Biochemist: The target is the sporulation regulator WhiA C-terminal domain-containing protein from Mycolicibacterium.

Target sequence: MRRARETGQRTSAQAQQVLAELLASGRYPHWVAVLQHRVDHPTASLRELAQTMVPPMTKDAYAAQLRRALQTAQHHTREVTTS

Starting minibinder: SRRERERIAILEFLDEFGHIVDQAVEARRAARDEGDEAARRRAEALVREGIEKLREFRRRYPGAVEELVRFIRKLMSDDPGDRRIAEEVIREVL

Predicted structure:
């Protein structure tokens, strides 16, 4: 559906910003994995993303990890920029 | 700086801990719904791993433990299974 696709594209763009910061560190393999997968498949549903992870995840686990990564990056970004 | 090292350590912990919790939730589901005794043992081992990691964090960064616990509670609160495991780990360590 157009609304779900647009939401996925917006979330993918958000994931791309967070992913760029986390990749530089090399420290967050689980968050990087779910973020990269979101970016690589911007129109996929959460179920499709979870099923196509390696190893596969449940939809709930994938959604939780993605949410945690995005929530935590908001805090990380703000604190890093205050130097 | 010490503050920056503590923040990095918190984020590294949360990445790994979230992964541990997700596996433990699935193992508990399998044990409950399918009678899978191996999954029950796996869930117990995962909870012990989470406890050990939180104990090590407390040993290395005792001044940052309160902030870490606030993040764990924030990030694990949306799902009851996640929350239950996180609170079990916190209770055992603190």
């Amino acid at each position: 559906m157009r609304r779900a696709r647009e939401t996925g594209q917006r979330t993918s763009a958000q994931a791309q910003q967070v992913l760029a910061e986390l990749l530089a560190s090399g420290r967050y393999p689980h968050w990087v994995a779910v973020l990269q997968h979101r970016v690589d498949h911007p129109t996929a549903s959460l179920r499709e993303l979870a099923q196509t992870m390696v190893p596969p995840m449940t939809k709930d686990a994938y959604a939780a990890q993605l949410r945690r990564a995005l929530q935590t990056a908001q805090h990380h970004t703000r604190e890093v920029t205050t130097s | 700086s010490r503050r920056e090292r503590e923040r990095i350590a918190i984020l590294e912990f949360l990445d790994e801990f979230g992964h541990i919790v997700d596996q433990a939730v699935e193992a508990r589901r399998a044990a409950r719904d399918e009678g899978d005794e191996a999954a029950r043992r796996r869930a117990e081992a995962l909870v012990r791993e989470g406890i050990e990691k939180l104990r090590e964090f407390r040993r290395r960064y005792p001044g940052a433990v309160e902030e870490l616990v606030r993040f764990i509670r924030k990030l694990m609160s949306d799902d009851p299974g996640d929350r239950r495991i996180a609170e079990e780990v916190i209770r055992e360590v603190l």

Structural biologist: All structures and binding effects discussed here are computed predictions, not experimental findings.

Biochemist: In the binder's first helix, Leu11 rests against target Tyr28 and Thr72, while Asp15 hydrogen-bonds to the backbone of target His30 and Trp31. Does mutating leucine 11 to lysine and aspartate 15 to tyrosine weaken or strengthen the grip?

Structural biologist: It greatly weakens the predicted grip, leaving no reliable pose. Lysine probably brings charge into a nonpolar contact, and tyrosine lacks the carboxylate that suits backbone amides.

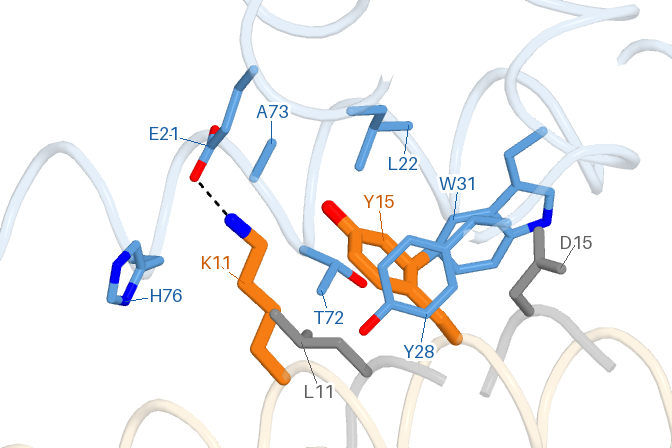
Leucine 11 to lysine and aspartate 15 to tyrosine near target Tyr28, Trp31 and Thr72, with old side chains gray, new ones orange and target residues blue. These views use one predicted model apiece and draw its polar contacts as dashes; the text goes by what most predictions agree on, which may be fewer bonds.

Biochemist: Would glutamate 16 to arginine and leucine 75 to isoleucine hurt? Glu16 hydrogen-bonds to target His30; Leu75, in helix 3, meets target Arg68 and Gln71.

Structural biologist: Yes, they're predicted to hurt badly. No dependable pose emerges; a lost hydrogen bond or isoleucine's branching could be responsible.

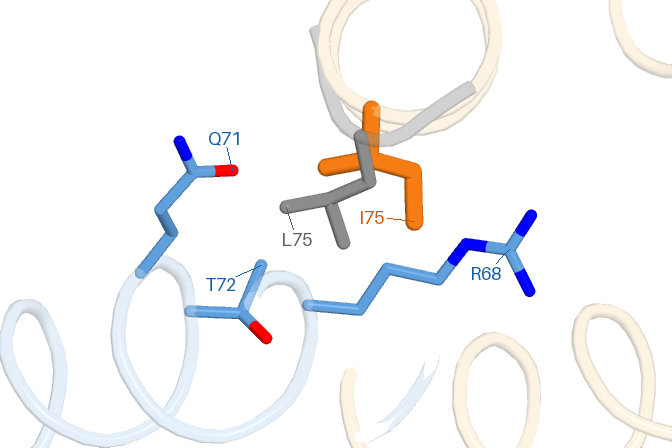
Leucine 75 to isoleucine beside target Arg68 and Gln71.

Biochemist: Binder Arg7 contacts target Glu79, which Arg3 grazes, and Asp22 forms a salt bridge with target Arg68. Is binding tighter with arginines 3 and 7 to glutamine, aspartate 22 to leucine and leucine 75 to valine?

Structural biologist: No, predicted binding is far weaker, with no trustworthy pose. Removing charges while shrinking residue 75 may cost too much contact.

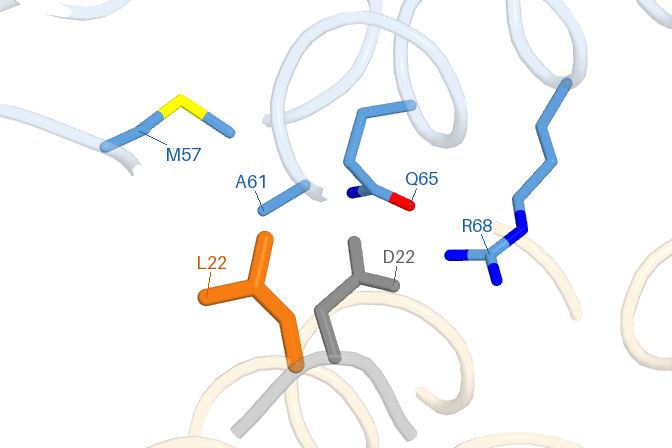
Aspartate 22 to leucine near target Ala61 and Arg68.

Biochemist: Do aspartates 15 and 78 to glutamate make a better or worse binder? Asp15 holds the target backbone; loop residue Asp78 pairs with target Arg67.

Structural biologist: Neither; it's predicted to stay comparable, so the parent remains. Both glutamates preserve those interactions, presumably because the carboxylates survive, and binder Lys74 gains contact with target His75.

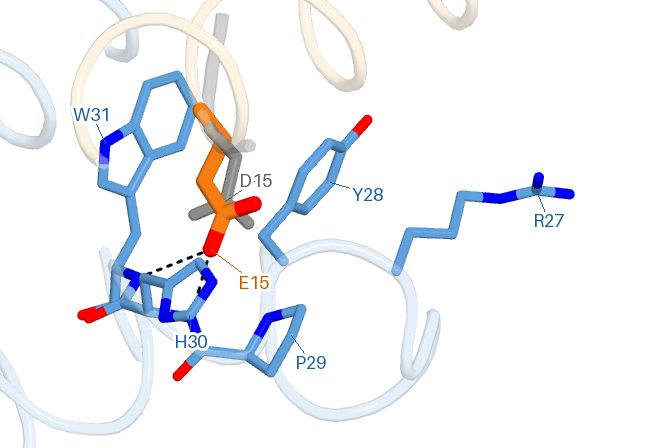
Aspartate 15 to glutamate beside target His30 and Trp31.

Biochemist: Binder Arg7, His19, Asp78 and Asp82 engage target Glu79, His30, Arg67 and Arg68, respectively. How does the grip respond to arginine 7 and histidine 19 to glutamine, aspartate 78 to threonine and aspartate 82 to tyrosine?

Structural biologist: It's predicted to weaken sharply. The pose is uncertain, but removing both aspartates' salt bridges may contribute.

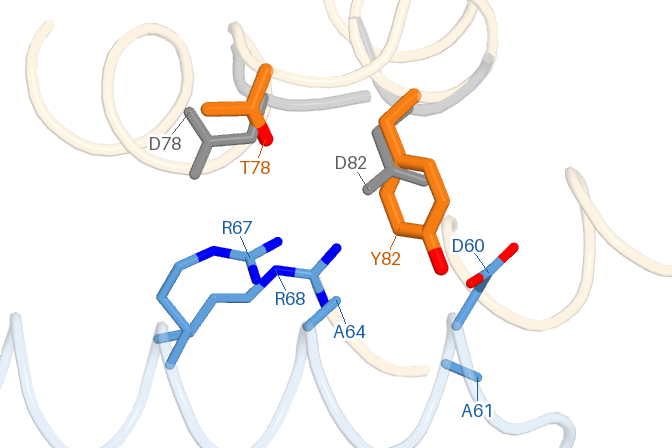
Aspartate 78 to threonine and aspartate 82 to tyrosine, overlaid on the parent's pose near target Arg67 and Arg68.

Biochemist: Would glycine 18 to histidine and leucine 75 to tyrosine hurt? Both positions meet target Arg68, Gly18 through a backbone hydrogen bond.

Structural biologist: Yes, severely, according to the prediction. Without a credible pose, I can't tell whether either polar ring fits poorly.

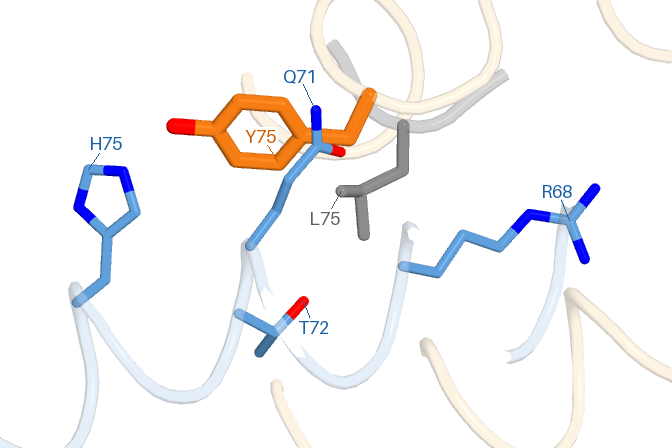
Leucine 75 to tyrosine, overlaid on the parent's pose near target Arg68 and Gln71.

Biochemist: Binder Glu12 forms a salt bridge with target Arg27 and, like Asp15, touches target Tyr28. Does glutamate 12 to alanine with aspartate 15 to glutamate tighten binding?

Structural biologist: No, computed binding is much weaker, with no settled pose. The missing salt bridge is a plausible cause, though it isn't isolated.

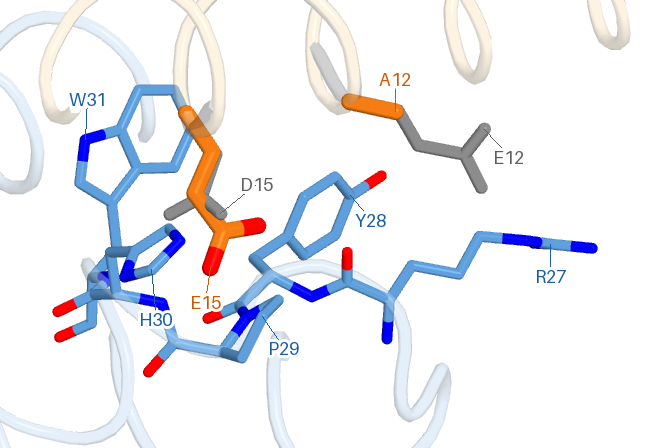
Glutamate 12 to alanine and aspartate 15 to glutamate, overlaid on the parent's pose near target Arg27 and Tyr28.

Biochemist: Is aspartate 15 to glutamate better or worse than the parent when paired with glutamate 34 to aspartate? Glu34 has no stable target contact.

Structural biologist: Predicted worse, and the pose is unreliable. This suggests the longer side chain at 15 isn't always tolerated against the target backbone, although aspartate could also destabilize the binder's helix.

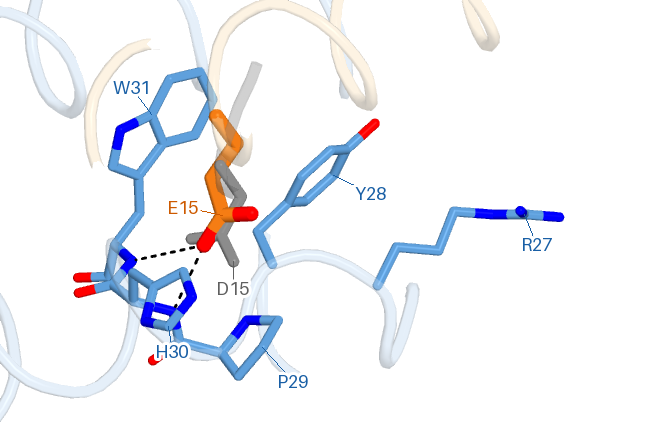
Aspartate 15 to glutamate near target Tyr28, His30 and Trp31.

Biochemist: Binder Leu11 and Leu14 lie against target Tyr28 and Trp31, respectively. Do leucine 11 to methionine and leucine 14 to phenylalanine loosen or strengthen the grip?

Structural biologist: They loosen the modelled grip considerably, giving no clear pose. Both replacements are hydrophobic, so shape probably matters here too.

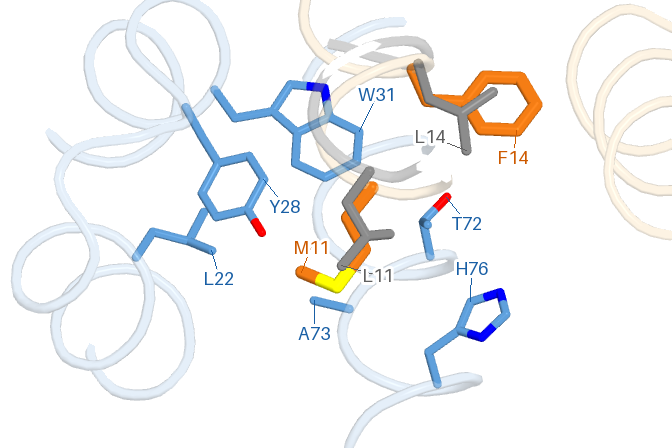
Leucine 11 to methionine and leucine 14 to phenylalanine beside target Tyr28 and Trp31.

Biochemist: Would histidine 19 and aspartate 22 to serine hurt? His19 touches target His30; Asp22 touches target Ala61 and pairs with Arg68.

Structural biologist: No, they're expected to help, and this becomes the parent. Ser19 retains the His30 contact, while Ser22 only grazes the target. Target Arg68 trades its hydrogen bond to Gly18's backbone for one to Leu75's, so smaller side chains may let it settle more favorably.

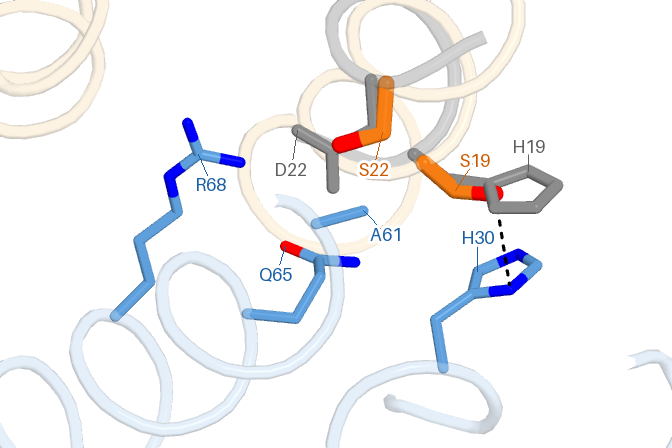
Histidine 19 and aspartate 22 to serine near target His30 and Arg68.

Biochemist: Binder Ile8 leans on target Arg27, and Leu11 on Tyr28 and Thr72. Does a variant with isoleucine 8 to tyrosine and leucine 11 to serine bind more tightly?

Structural biologist: No, predicted binding is far weaker, without a convincing pose. Serine is probably too small and polar to replace leucine, though tyrosine may contribute.

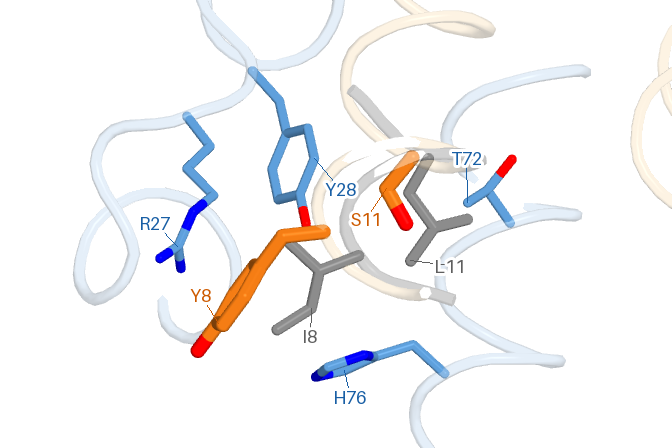
Isoleucine 8 to tyrosine and leucine 11 to serine, overlaid on the parent's pose near target Arg27 and Tyr28.

Biochemist: Do glycine 18 to phenylalanine, serine 19 to glycine, glutamate 26 to alanine and glycine 50 to leucine improve or worsen the binder? Gly18 skims target Gln65 and Arg68, Ser19 meets His30, and Glu26 grazes Thr58; Gly50, in helix 2, makes no lasting contact.

Structural biologist: They worsen predicted binding. Phe18 reaches target Arg68, but binder Met76 loses that contact and Asp78 loses its salt bridge. Gly19 gives up His30 and may also loosen the helix.

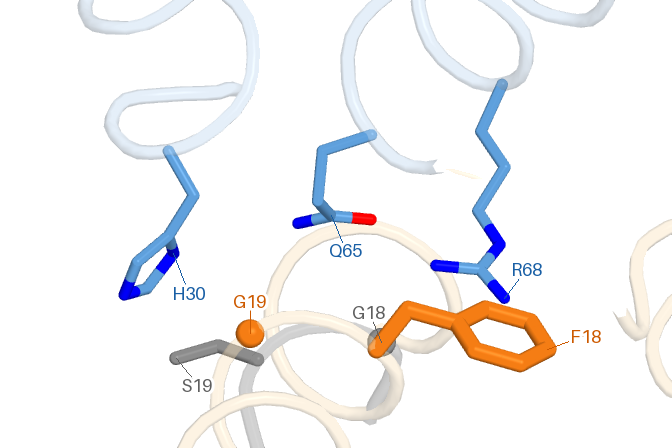
Glycine 18 to phenylalanine and serine 19 to glycine near target His30, Gln65 and Arg68.

Biochemist: Binder Glu26 brushes target Thr58, and loop residue Met76 rests on target Arg68. Does mutating glutamate 26 and methionine 76 to alanine weaken or strengthen the grip?

Structural biologist: It weakens the computed grip greatly, leaving the pose unresolved. This parent may depend on methionine's packing against Arg68.

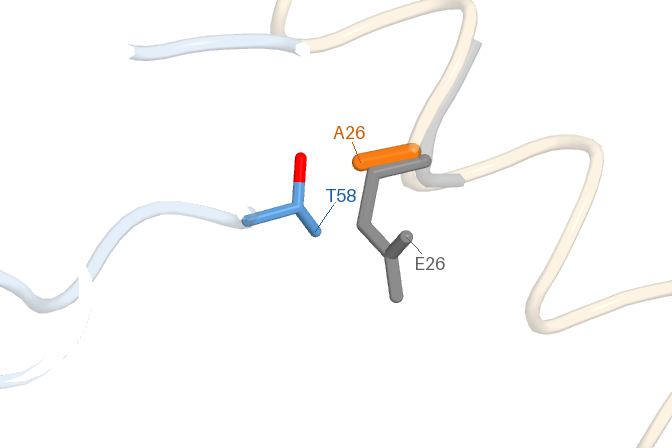
Glutamate 26 to alanine, overlaid on the parent's pose near target Thr58.

Biochemist: Would glycine 18 to phenylalanine and leucine 75 to tryptophan hurt? Gly18 skims target Gln65 and Arg68, while Leu75 contacts Arg68 and Gln71.

Structural biologist: No, they're predicted to help, giving a new parent. Trp75 keeps leucine's contacts and adds target Trp31 and His75, while Phe18 meets Gln65. The pose shifts, losing the binder's Met76 contact and its Asp78 and Asp82 salt bridges. Broader aromatic packing probably compensates, though neither mutation earns the credit alone.

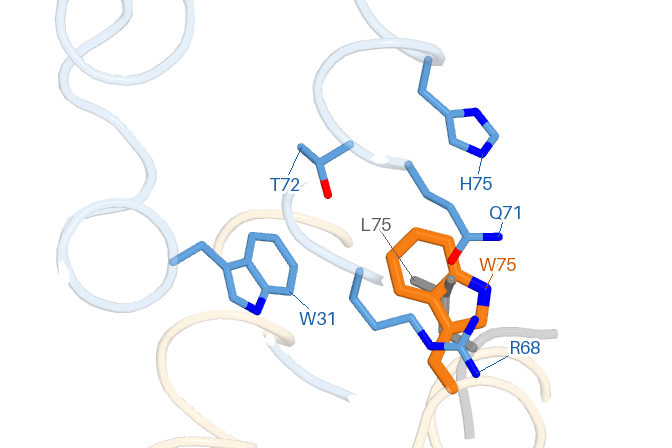
Leucine 75 to tryptophan among target Trp31, Arg68, Gln71 and His75.

Biochemist: Is binding tighter with isoleucine 8 to threonine, aspartate 15 to glutamate, serine 19 to aspartate and glutamate 26 to alanine? Ile8 now touches target Arg27 and His76, Asp15 and Ser19 meet target His30, and Glu26 reaches target Pro56 and Met57.

Structural biologist: No, it's predicted to be far weaker, with no secure pose. Reduced packing at 8 or crowded carboxylates at 15 and 19 might explain it.

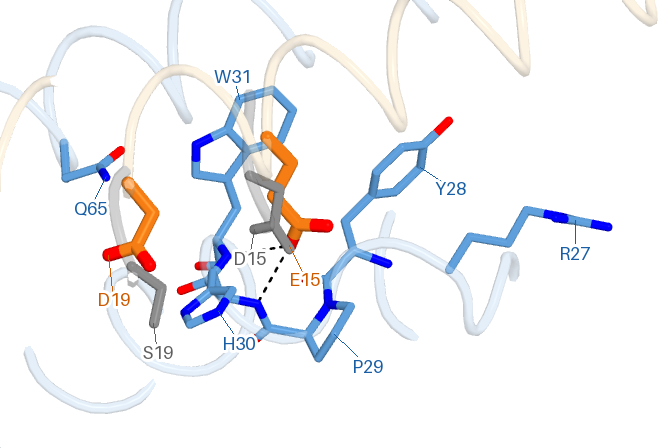
Aspartate 15 to glutamate and serine 19 to aspartate near target His30 and Trp31.

Biochemist: Is the binder better or worse with glutamate 16 to aspartate, valine 25 to isoleucine and serines 19 and 77 to threonine? Glu16 and Val25 graze target His30 and Thr58; the serines contact target His30 and Ala61.

Structural biologist: Neither; predicted binding is comparable, and the parent stays. Thr19 still meets His30, while Trp75 gains a hydrogen bond to target Gln71 but loses target His75. Gains and losses seem to cancel.

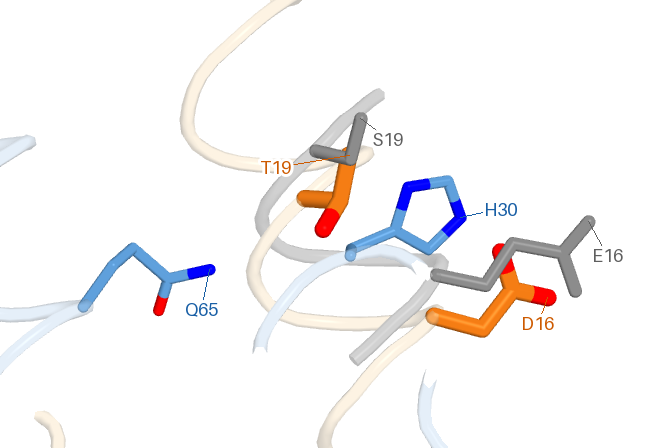
Serine 19 to threonine and glutamate 16 to aspartate near target His30.

Biochemist: What happens to the grip with serine 19 to leucine, serine 22 to tryptophan, valine 25 to histidine and serine 77 to tyrosine? Ser22 lightly touches target Met57 and Ala61; the others sit as before.

Structural biologist: It's predicted to weaken greatly. Leu19 keeps target His30 and Trp22 reaches target Pro55 and Met57, but Tyr77 leaves Ala61 and binder Lys74 loses its backbone bond to Arg68. These contacts don't readily explain so large a drop.

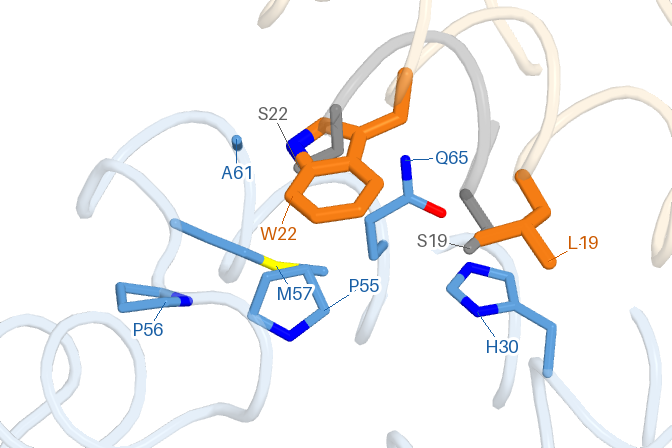
Serine 22 to tryptophan and serine 19 to leucine near target His30, Pro55 and Met57.

Biochemist: Would glutamine 23 to arginine, glutamate 26 to alanine, tyrosine 61 to histidine and lysine 74 to glutamate hurt? Gln23 and Glu26 touch the target's Pro55–Met57 loop, Lys74's backbone bonds to target Arg68, and Tyr61 has no consistent contact.

Structural biologist: No, they're expected to help, and all are carried forward. Arg23 and Ala26 meet Pro55, Glu74 keeps the backbone bond, and Ser22 now hydrogen-bonds to target Gln65. Negative charge at 74 may suit the nearby Arg68, but individual contributions can't be separated.

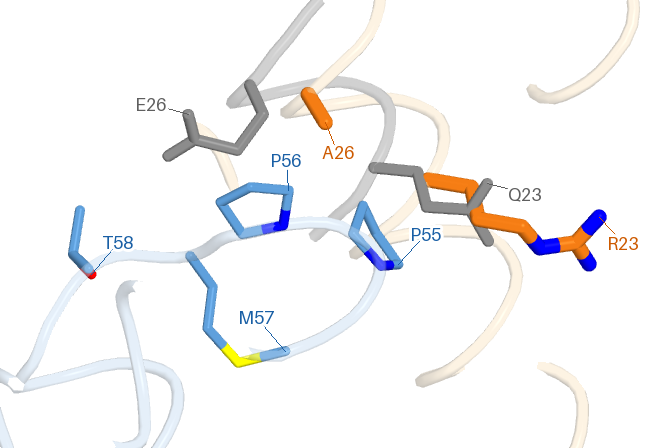
Glutamine 23 to arginine and glutamate 26 to alanine beside target Pro55, Pro56 and Met57.

Biochemist: Binder Glu74 holds that backbone bond, and Asp82, in helix 4, just brushes target Ala61. Do glutamate 74 to leucine and aspartate 82 to glutamine tighten binding?

Structural biologist: No, modelled binding is far weaker, with no reliable pose. Losing both negative charges may reduce attraction to the target's arginines.

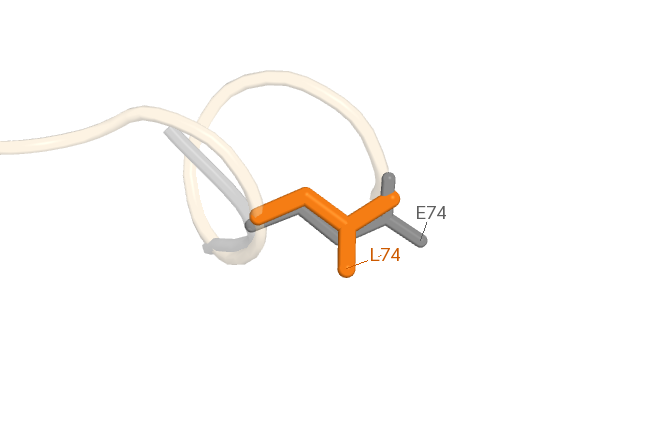
Glutamate 74 to leucine, overlaid on the parent's pose.

Biochemist: Which design is best overall?

Structural biologist: The one carrying Phe18, Ser19, Ser22, Arg23, Ala26, His61, Glu74 and Trp75. It's predicted to bind far better than the start, with a confidently modelled interface.

Its sequence: SRRERERIAILEFLDEFFSIVSRAVAARRAARDEGDEAARRRAEALVREGIEKLREFRRRHPGAVEELVRFIREWMSDDPGDRRIAEEVIREVL

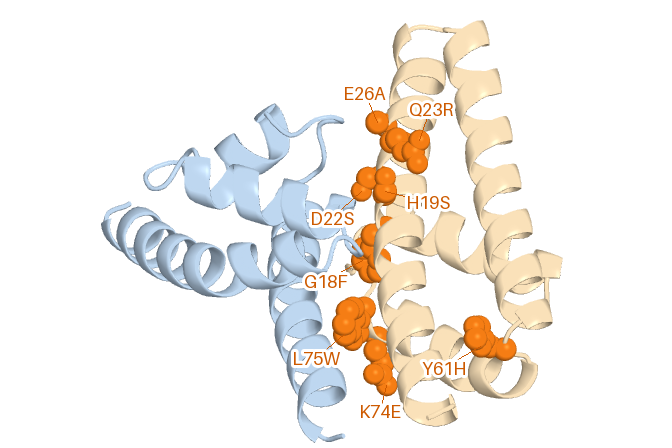
The final complex, with the target pale blue, the binder pale orange and mutated side chains as orange spheres.

Biochemist: What does this target want from a binder?

Structural biologist: Along helix 1, the predictions favor Arg7 and Glu12 pairing with target Glu79 and Arg27, aliphatic Ile8 and Leu11 against target Arg27 and Tyr28, and Asp15's short carboxylate on the backbone of target His30 and Trp31. They favor aromatic Phe18 and Trp75 together, covering target Trp31, Gln65, Arg68 and Gln71. Small polar residues suit binder positions 19 and 22, Arg23 and Ala26 fit against target Pro55, and the backbone of Glu74 and Trp75 holds target Arg68.

They argue against polar replacements for Leu11, bulky hydrophobic residues at 19 and 22, and removing the acids at 12, or at 74 and 82 together. Since every variant combines mutations, these preferences remain inferences.